The target is a bacterial type II toxin-antitoxin system VapC family toxin.

Target sequence: MALALDEEVPAEIVRLFERITDEGATVPSIWRYEVANVLLLPVRRQRIDVESFQAGLADLERLPVAVDGSSSDRAWDEGASIARRHGLTVYDAAYLELAIRLALPLATLDRKLAQAARAEGVEVIGG

Starting binder sequence: MSEEYEEEHYSFVSVLLEMREEAKRRGRSRKARVVLRLDEEDWEELHEIAIELWESLAEGGEPVSRAEFVRAFLEALERR

Computed backbone of the complex, before any changes:
């Protein structure tokens, strides 16, 4: 799902950025792999060098983002149930499961995930 | 050490770090933590925007400060 950055997304994503840089965010462990892969792809296309990729990883470590250690244990039980109930990928469901279990708001730009979160009684920011 | 050579490290992560430093100077939000979900495609597009911006600024031939990069990135998001 590509961002539609010339609509409401620029304002929403800046607010999401402000929210997470002010108070922090919690994510499942898969997030670490997702962002690392994102930083790596341009290295393979020779758009950036390896040193910049490594610095990016070090910088990610400095962000106020906490990884929850329990999400993978829930993937084949509550996570799978959430994915099936709402027609979500298991990856999206991992984030919603985390929000439900920790009683935290879910910040997302994905309308389908936002709708699922509201149906579960989770406050949604952004979507 | 001077920040003039940060140009080799500027990415969307640089923007988030600068916003974090600004947040610390401002004080903290009253809001609780959030679970954040941007999928790989969202993060990838943000990274691509940052790379394209960096390439554009480098063609100008002048050193770019981190603050200037962050400002330009946020402006690019507003235009999109």
């Amino acid at each position: 799902m590509a961002l539609a950055l010339d609509e409401e997304v620029p304002a929403e994503i800046v607010r999401l950025f402000e929210r997470i840089t002010d108070e922090g965010a919690t994510v499942p462990s898969i997030w670490r792999y997702e962002v690392a892969n994102v930083l790596l792809l341009p290295v393979r296309r020779q758009r950036i060098d390896v040193e910049s990729f490594q610095a990016g990883l070090a910088d990610l470590e400095r962000l106020p983002v906490a990884v929850d250690g329990s999400s993978s244990d829930r993937a084949w039980d509550e996570g799978a149930s959430i994915a099936r109930r709402h027609g979500l990928t298991v990856y999206d469901a991992a984030y919603l499961e985390l929000a439900i279990r920790l009683a935290l708001p879910l910040a997302t730009l994905d309308r389908k995930l936002a709708q699922a979160a509201r149906a579960e009684g989770v406050e949604v920011i952004g979507g | 050490m001077s920040e003039e050579y940060e140009e080799e490290h500027y990415s969307f992560v640089s923007v988030l770090l600068e916003m974090r430093e600004e947040a610390k100077r401002r004080g903290r939000s009253r809001k609780a933590r959030v679970v954040l979900r941007l999928d790989e495609e969202d993060w990838e597009e943000l990274h691509e925007i940052a790379i394209e911006l960096w390439e554009s600024l480098a063609e100008g031939g002048e050193p770019v400060s981190r603050a200037e990069f962050v400002r330009a990135f946020l402006e690019a998001l507003e235009r999109r």

None of these binders was made or tested, so every structure and binding outcome below is a computed prediction.

## Variant 1

Q: What do the mutations L16T and E41D do to the starting binder?

A: They are predicted to impair binding severely. Binder Leu16 originally rests against target Phe17, Thr21 and Leu63, while binder Glu41 touches target Met1. The variant cannot be placed reliably, so its contacts are unknown. Threonine may be too small and polar for the leucine's patch, but either mutation could be responsible.

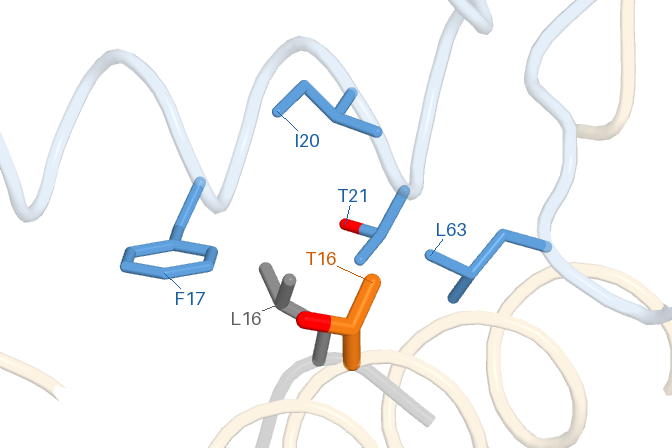
L16T beside target Phe17, Ile20, Thr21 and Leu63, with the old side chain gray, the new one orange and target residues blue. In every panel, a dashed line is a polar contact in that particular model; the discussion ignores those that don't recur across predictions.

## Variant 2

Q: How does a larger ring in the binder's fourth helix, F73W, fare?

A: It underperforms in silico. Binder Phe73 only grazes target Phe17, whereas tryptophan packs against it. Elsewhere, binder Arg20 loses its hydrogen bond to the backbone of target Asp22, suggesting that the added bulk shifts the fit.

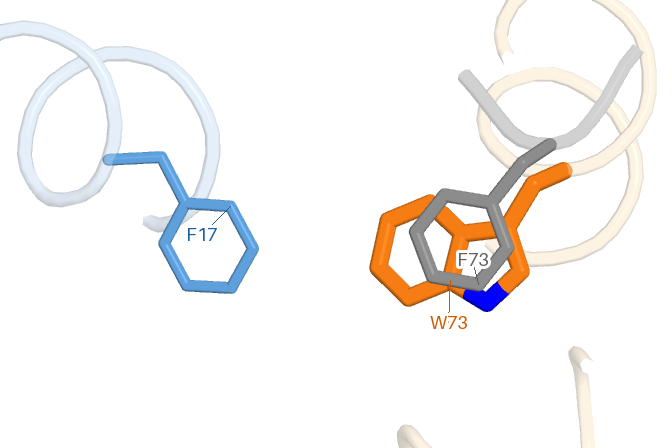
F73W near target Phe17.

## Variant 3

Q: What follows from combining A23Y and H47F?

A: Predicted affinity falls sharply, and the starting design remains the current lead. There, binder Ala23 touches target Asp22, and binder His47 lies against target Val38, Leu39 and Pro42. Larger rings might crowd either site, but there is no dependable model of the complex to confirm this.

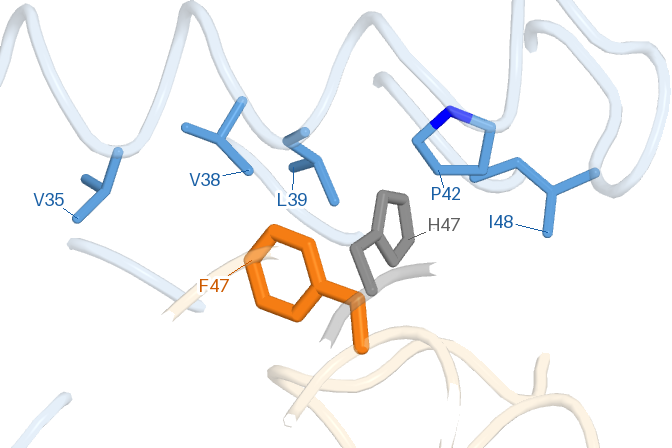
H47F with target Val35, Val38, Leu39, Pro42 and Ile48.

## Variant 4

Q: What happens with R20H in the second helix and L36M in the strand?

A: The variant is predicted to bind more tightly and becomes the current lead. Binder Met36 keeps leucine's contact with target Ile20 and backbone pairing with Thr26, and also reaches target Ala25, Val27, Trp31 and Val65. Binder His20 retains arginine's contacts with target Thr21 and Pro64 but drops the hydrogen bond to Asp22. Flexible methionine plausibly fills the hydrophobic pocket better, though this pair does not isolate its effect.

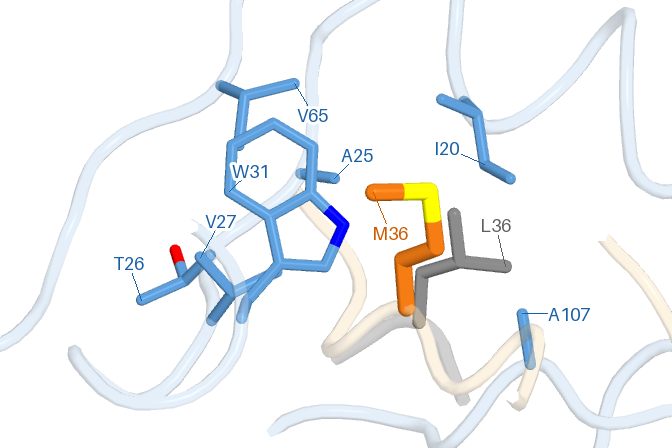
L36M among target Ile20, Ala25, Thr26, Val27, Trp31 and Val65.

## Variant 5

Q: Do I51M and E78Y make a difference?

A: Predicted affinity is essentially unchanged, and neither is kept. Binder residue 51 stays on target Pro42 while trading Ile48 for Arg47. Binder Tyr78 covers target Pro10, Ala11 and Val14, where glutamate only brushed Pro10. Losing the salt bridge from binder Glu44 to target Arg45 may offset that gain.

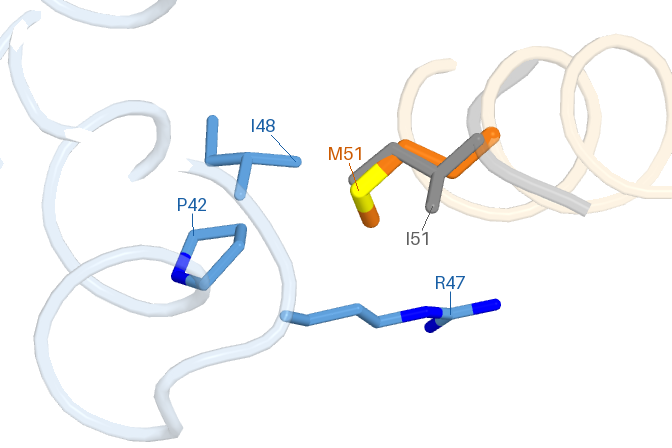
I51M beside target Pro42, Arg47 and Ile48.

## Variant 6

Q: How does the current lead respond to H9E and L16I?

A: The pair is predicted to be highly damaging. Binder His9 touches target Ser52; glutamate hydrogen-bonds to it but brings a negative charge near target Asp49. Binder Ile16 keeps target Phe17 and Leu63 but loses Thr21. Charge repulsion and a poorer fit of the beta-branched side chain could both contribute.

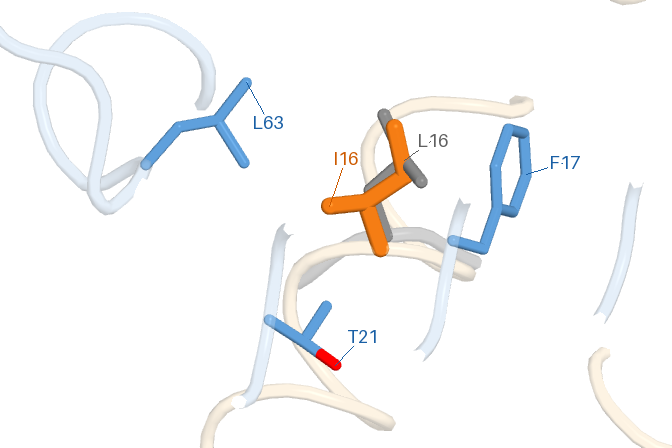
L16I facing target Phe17, Thr21 and Leu63.

## Variant 7

Q: What is the effect of R33P, just before the strand, together with L77F?

A: They are predicted to be tolerated, without benefit, so the current lead stands. Binder Pro33 exchanges arginine's hydrogen bonds to the backbone of target Ala25 and Pro64 for packing against Ala25 and Leu104. Binder Phe77 extends beyond target Phe17 to Val9, Ile13 and Val14. The nonpolar gains may simply balance the polar losses.

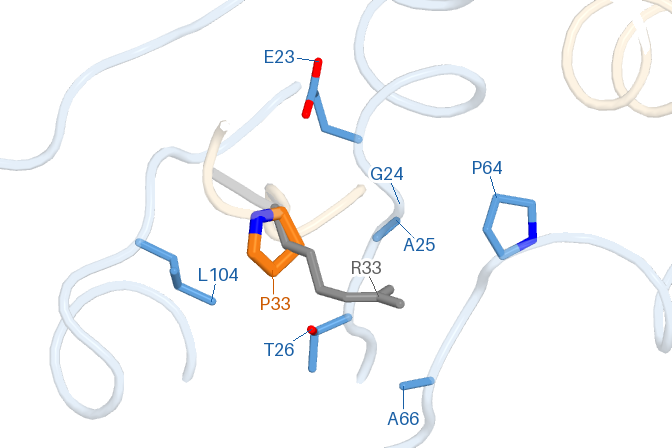
R33P near target Gly24, Ala25, Pro64 and Leu104.

## Variant 8

Q: What if the second helix takes two asparagines, V13N and M19N?

A: The variant is predicted to bind much more weakly. Binder Asn13 hydrogen-bonds to the backbone of target Gly56 but gives up valine's contacts with Leu39 and Asp59. Binder Asn19 keeps only target Thr21, losing Phe17 and Glu18. This helix face probably needs nonpolar side chains to cover the target's hydrophobic surface.

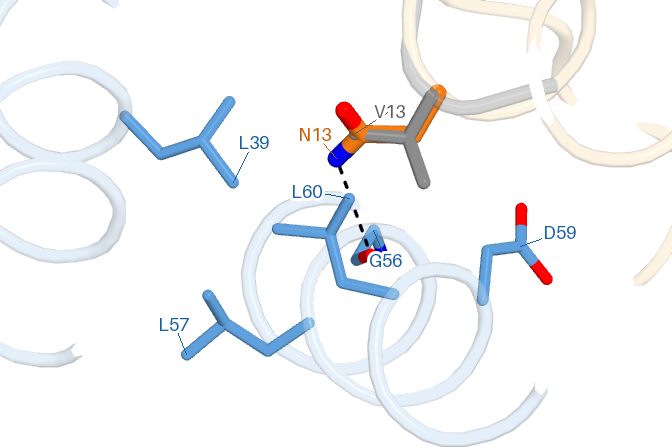
V13N with target Leu39, Gly56, Asp59 and Leu60.

## Variant 9

Q: How does a variant with L17F and F73Y compare?

A: Predicted affinity falls. Binder Phe17 meets the same target residues as leucine did, Asp59, Arg62 and Leu63, and binder residue 73 still only skims target Phe17. These contacts do not explain the drop, although binder Glu21 does lose its salt bridge to target Arg62.

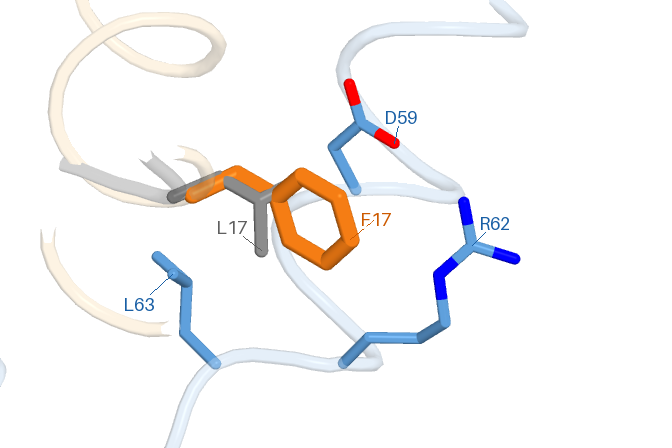
L17F against target Asp59, Arg62 and Leu63.

## Variant 10

Q: What comes of V34Y in the strand and W43F in the third helix?

A: Together they are predicted to impair binding greatly. Binder Tyr34 adds side-chain hydrogen bonds to the target backbone but loses valine's backbone pairing with target Gly24. Binder Phe43 holds target Val35 and Val38 without reaching Leu60 as tryptophan did. Disturbed strand pairing or reduced packing may outweigh the new bonds.

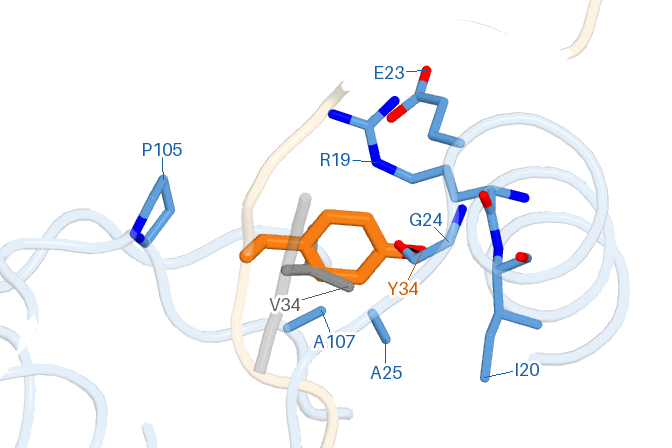
V34Y among target Arg19, Ile20, Gly24, Pro105 and Ala107.

## Variant 11

Q: What does M36Q do on its own?

A: It is predicted to be damaging. Binder Gln36 preserves backbone pairing with target Thr26 and contact with Ile20 and Ala25, but loses target Val27, Trp31 and Val65. Since glutamine is about as long as methionine, its polar amide is the likely mismatch with this hydrophobic pocket.

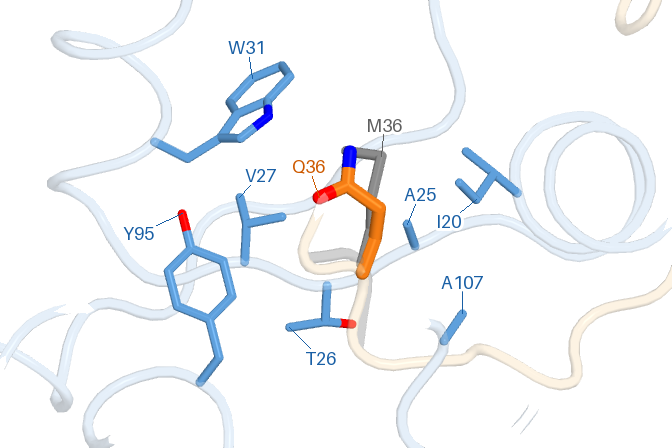
M36Q with target Ile20, Ala25, Thr26, Val27 and Trp31.

## Variant 12

Q: How do K31R and I51D affect the current lead?

A: This variant underperforms in silico. Binder Lys31 lies against target Arg19 and Glu23, whereas arginine hardly reaches Glu23. Binder Asp51 has no lasting contact in place of isoleucine's with target Pro42 and Ile48, a nonpolar patch unlikely to suit a short, charged side chain. Either loss could matter.

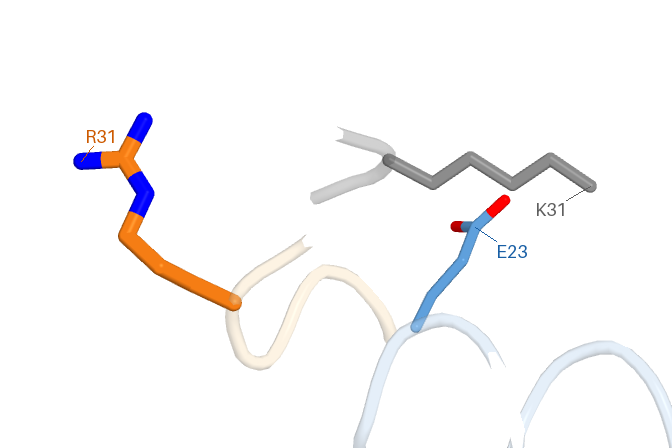
K31R near target Glu23, with the old binder superimposed on the new pose.

## Variant 13

Q: What happens when V13P puts a proline into the second helix?

A: Predicted affinity rises, making this the current lead. Binder Pro13 keeps valine's contacts with target Leu39 and Leu60 and exchanges Asp59 for Gly56, while binder Ser14 gains a hydrogen bond to target Asp59. Proline often disrupts helices, but near the start of one, as here, its rigid ring may steady the backbone.

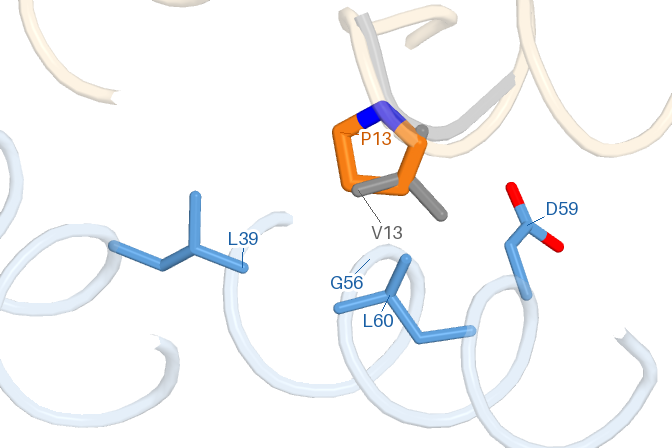
V13P beside target Leu39, Gly56, Asp59 and Leu60.

## Variant 14

Q: What results from P13T with L16F?

A: Binding is predicted to be far weaker. Binder Thr13 keeps proline's contacts and hydrogen-bonds to target Asp59, while binder Ser14 loses that bond. Binder Phe16 touches the same target residues as leucine. The contacts explain little; lost rigidity or crowding by the aromatic ring are possibilities.

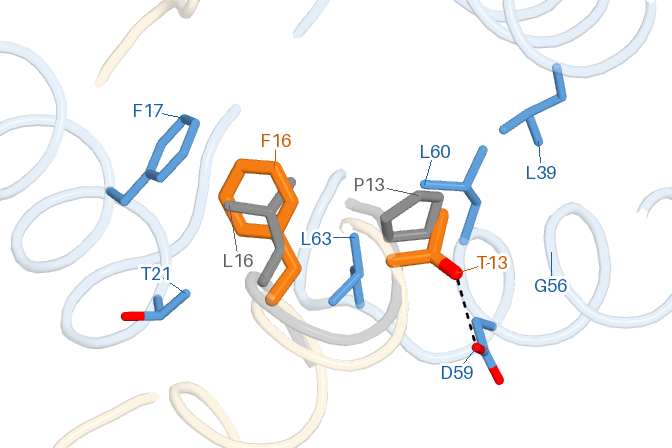
P13T and L16F with target Phe17, Thr21, Leu39, Asp59 and Leu63.

## Variant 15

Q: How does an aliphatic replacement, F73L, perform?

A: It underperforms badly in silico. Binder residue 73 goes from a glancing contact with target Phe17 to no persistent contact, which seems too little to explain the drop. Phenylalanine may instead support the binder's own fold and position its neighbors.

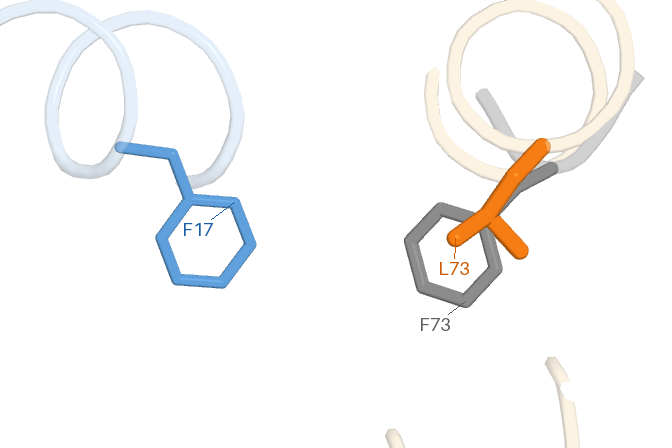
F73L near target Phe17.

## Variant 16

Q: What do H47N and W54R do in the third helix?

A: They are predicted to improve binding, and both enter the current lead. Binder Asn47 keeps target Leu39 but loses Pro42. Binder Arg54 lightly brushes target Arg47, Ile48 and Ser52, where tryptophan had no stable contact, and binder His9 gains target Glu51 and Ala55. The helices may settle more favorably, but the contacts offer no clear cause, and neither mutation can be credited alone.

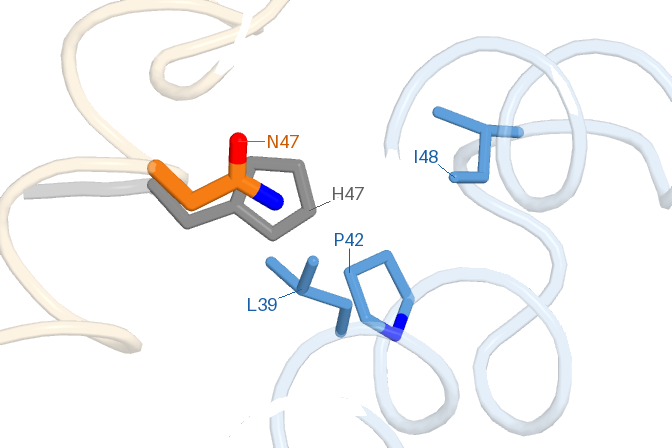
H47N beside target Leu39, Pro42 and Ile48.

## Variant 17

Q: What changes with H9D and R30G?

A: Predicted affinity holds about level, and the pair is not carried forward. Binder Asp9 retains histidine's hydrogen bond to target Ser52 and contact with Ala55, but loses Glu51. Binder Gly30 forms a backbone hydrogen bond to target Glu23, which arginine scarcely met. These small changes may cancel.

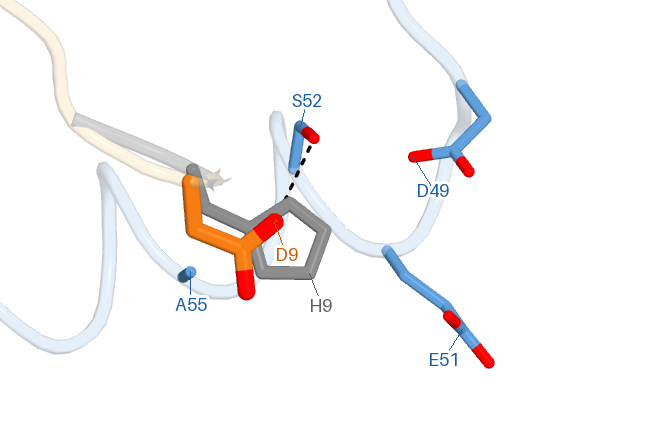
H9D with target Asp49, Glu51, Ser52 and Ala55.

## Variant 18

Q: What does a positive charge, F73K, bring?

A: It is predicted to be severely damaging. Binder Phe73's light contact with target Phe17 cannot be compared, because no trustworthy arrangement of the complex emerges. A charge replacing a ring that supports the fold would fit this result and the others at this position.

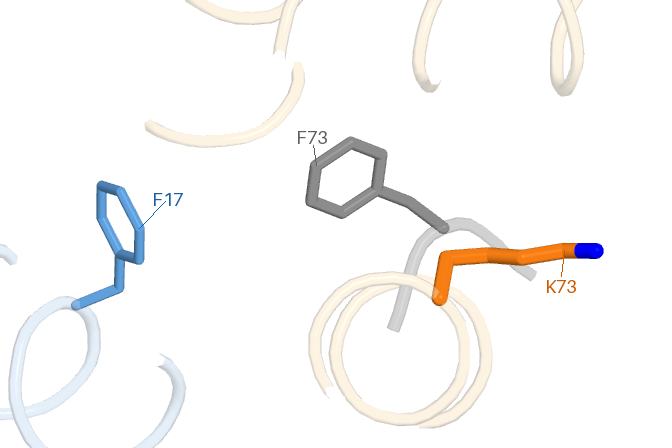
F73K with target Phe17.

## What this target wants

The best design is variant 16, which carries V13P, R20H, L36M, H47N and W54R. Its interface is modelled with confidence, and it is predicted to bind far more tightly than the starting binder.

Final binder sequence: MSEEYEEEHYSFPSVLLEMHEEAKRRGRSRKARVVMRLDEEDWEELNEIAIELRESLAEGGEPVSRAEFVRAFLEALERR

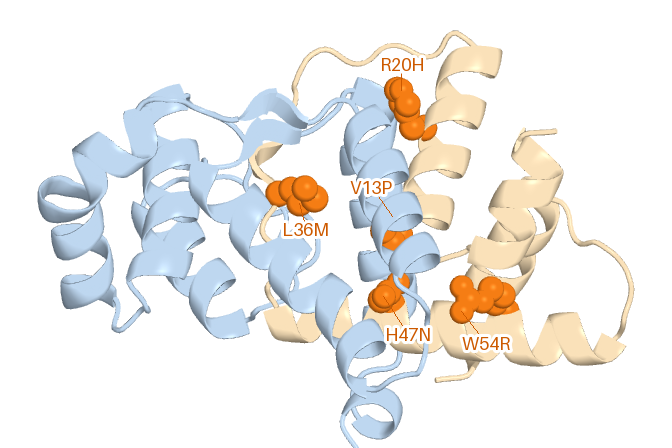
The whole final complex, with the target pale blue, the binder pale orange and side chains that differ from the start as orange spheres.

The predictions favor a binder strand, Val34 to Met36, that pairs with the target backbone and buries nonpolar side chains, with methionine filling the pocket around target Val27, Trp31 and Val65. Beside it, binder Arg37 forms salt bridges with target Glu34 and Asp92, though it is never varied.

On the helices, they favor binder Pro13, Leu16, Leu17 and Met19 across the surface around target Phe17, Leu60 and Leu63, and the large ring of binder Trp43 against target Val35 and Val38. Binder His20, Asn47 and Arg54 supply polar side chains. Most of these preferences come from paired mutations, so they are tentative.

The predictions argue against polar replacements at binder position 36, and probably at 13, 16, 19 and 51, and against extra bulk at 34, again from a paired change. They also favor keeping binder Phe73: it hardly meets the target, yet every variant replacing it underperforms in silico.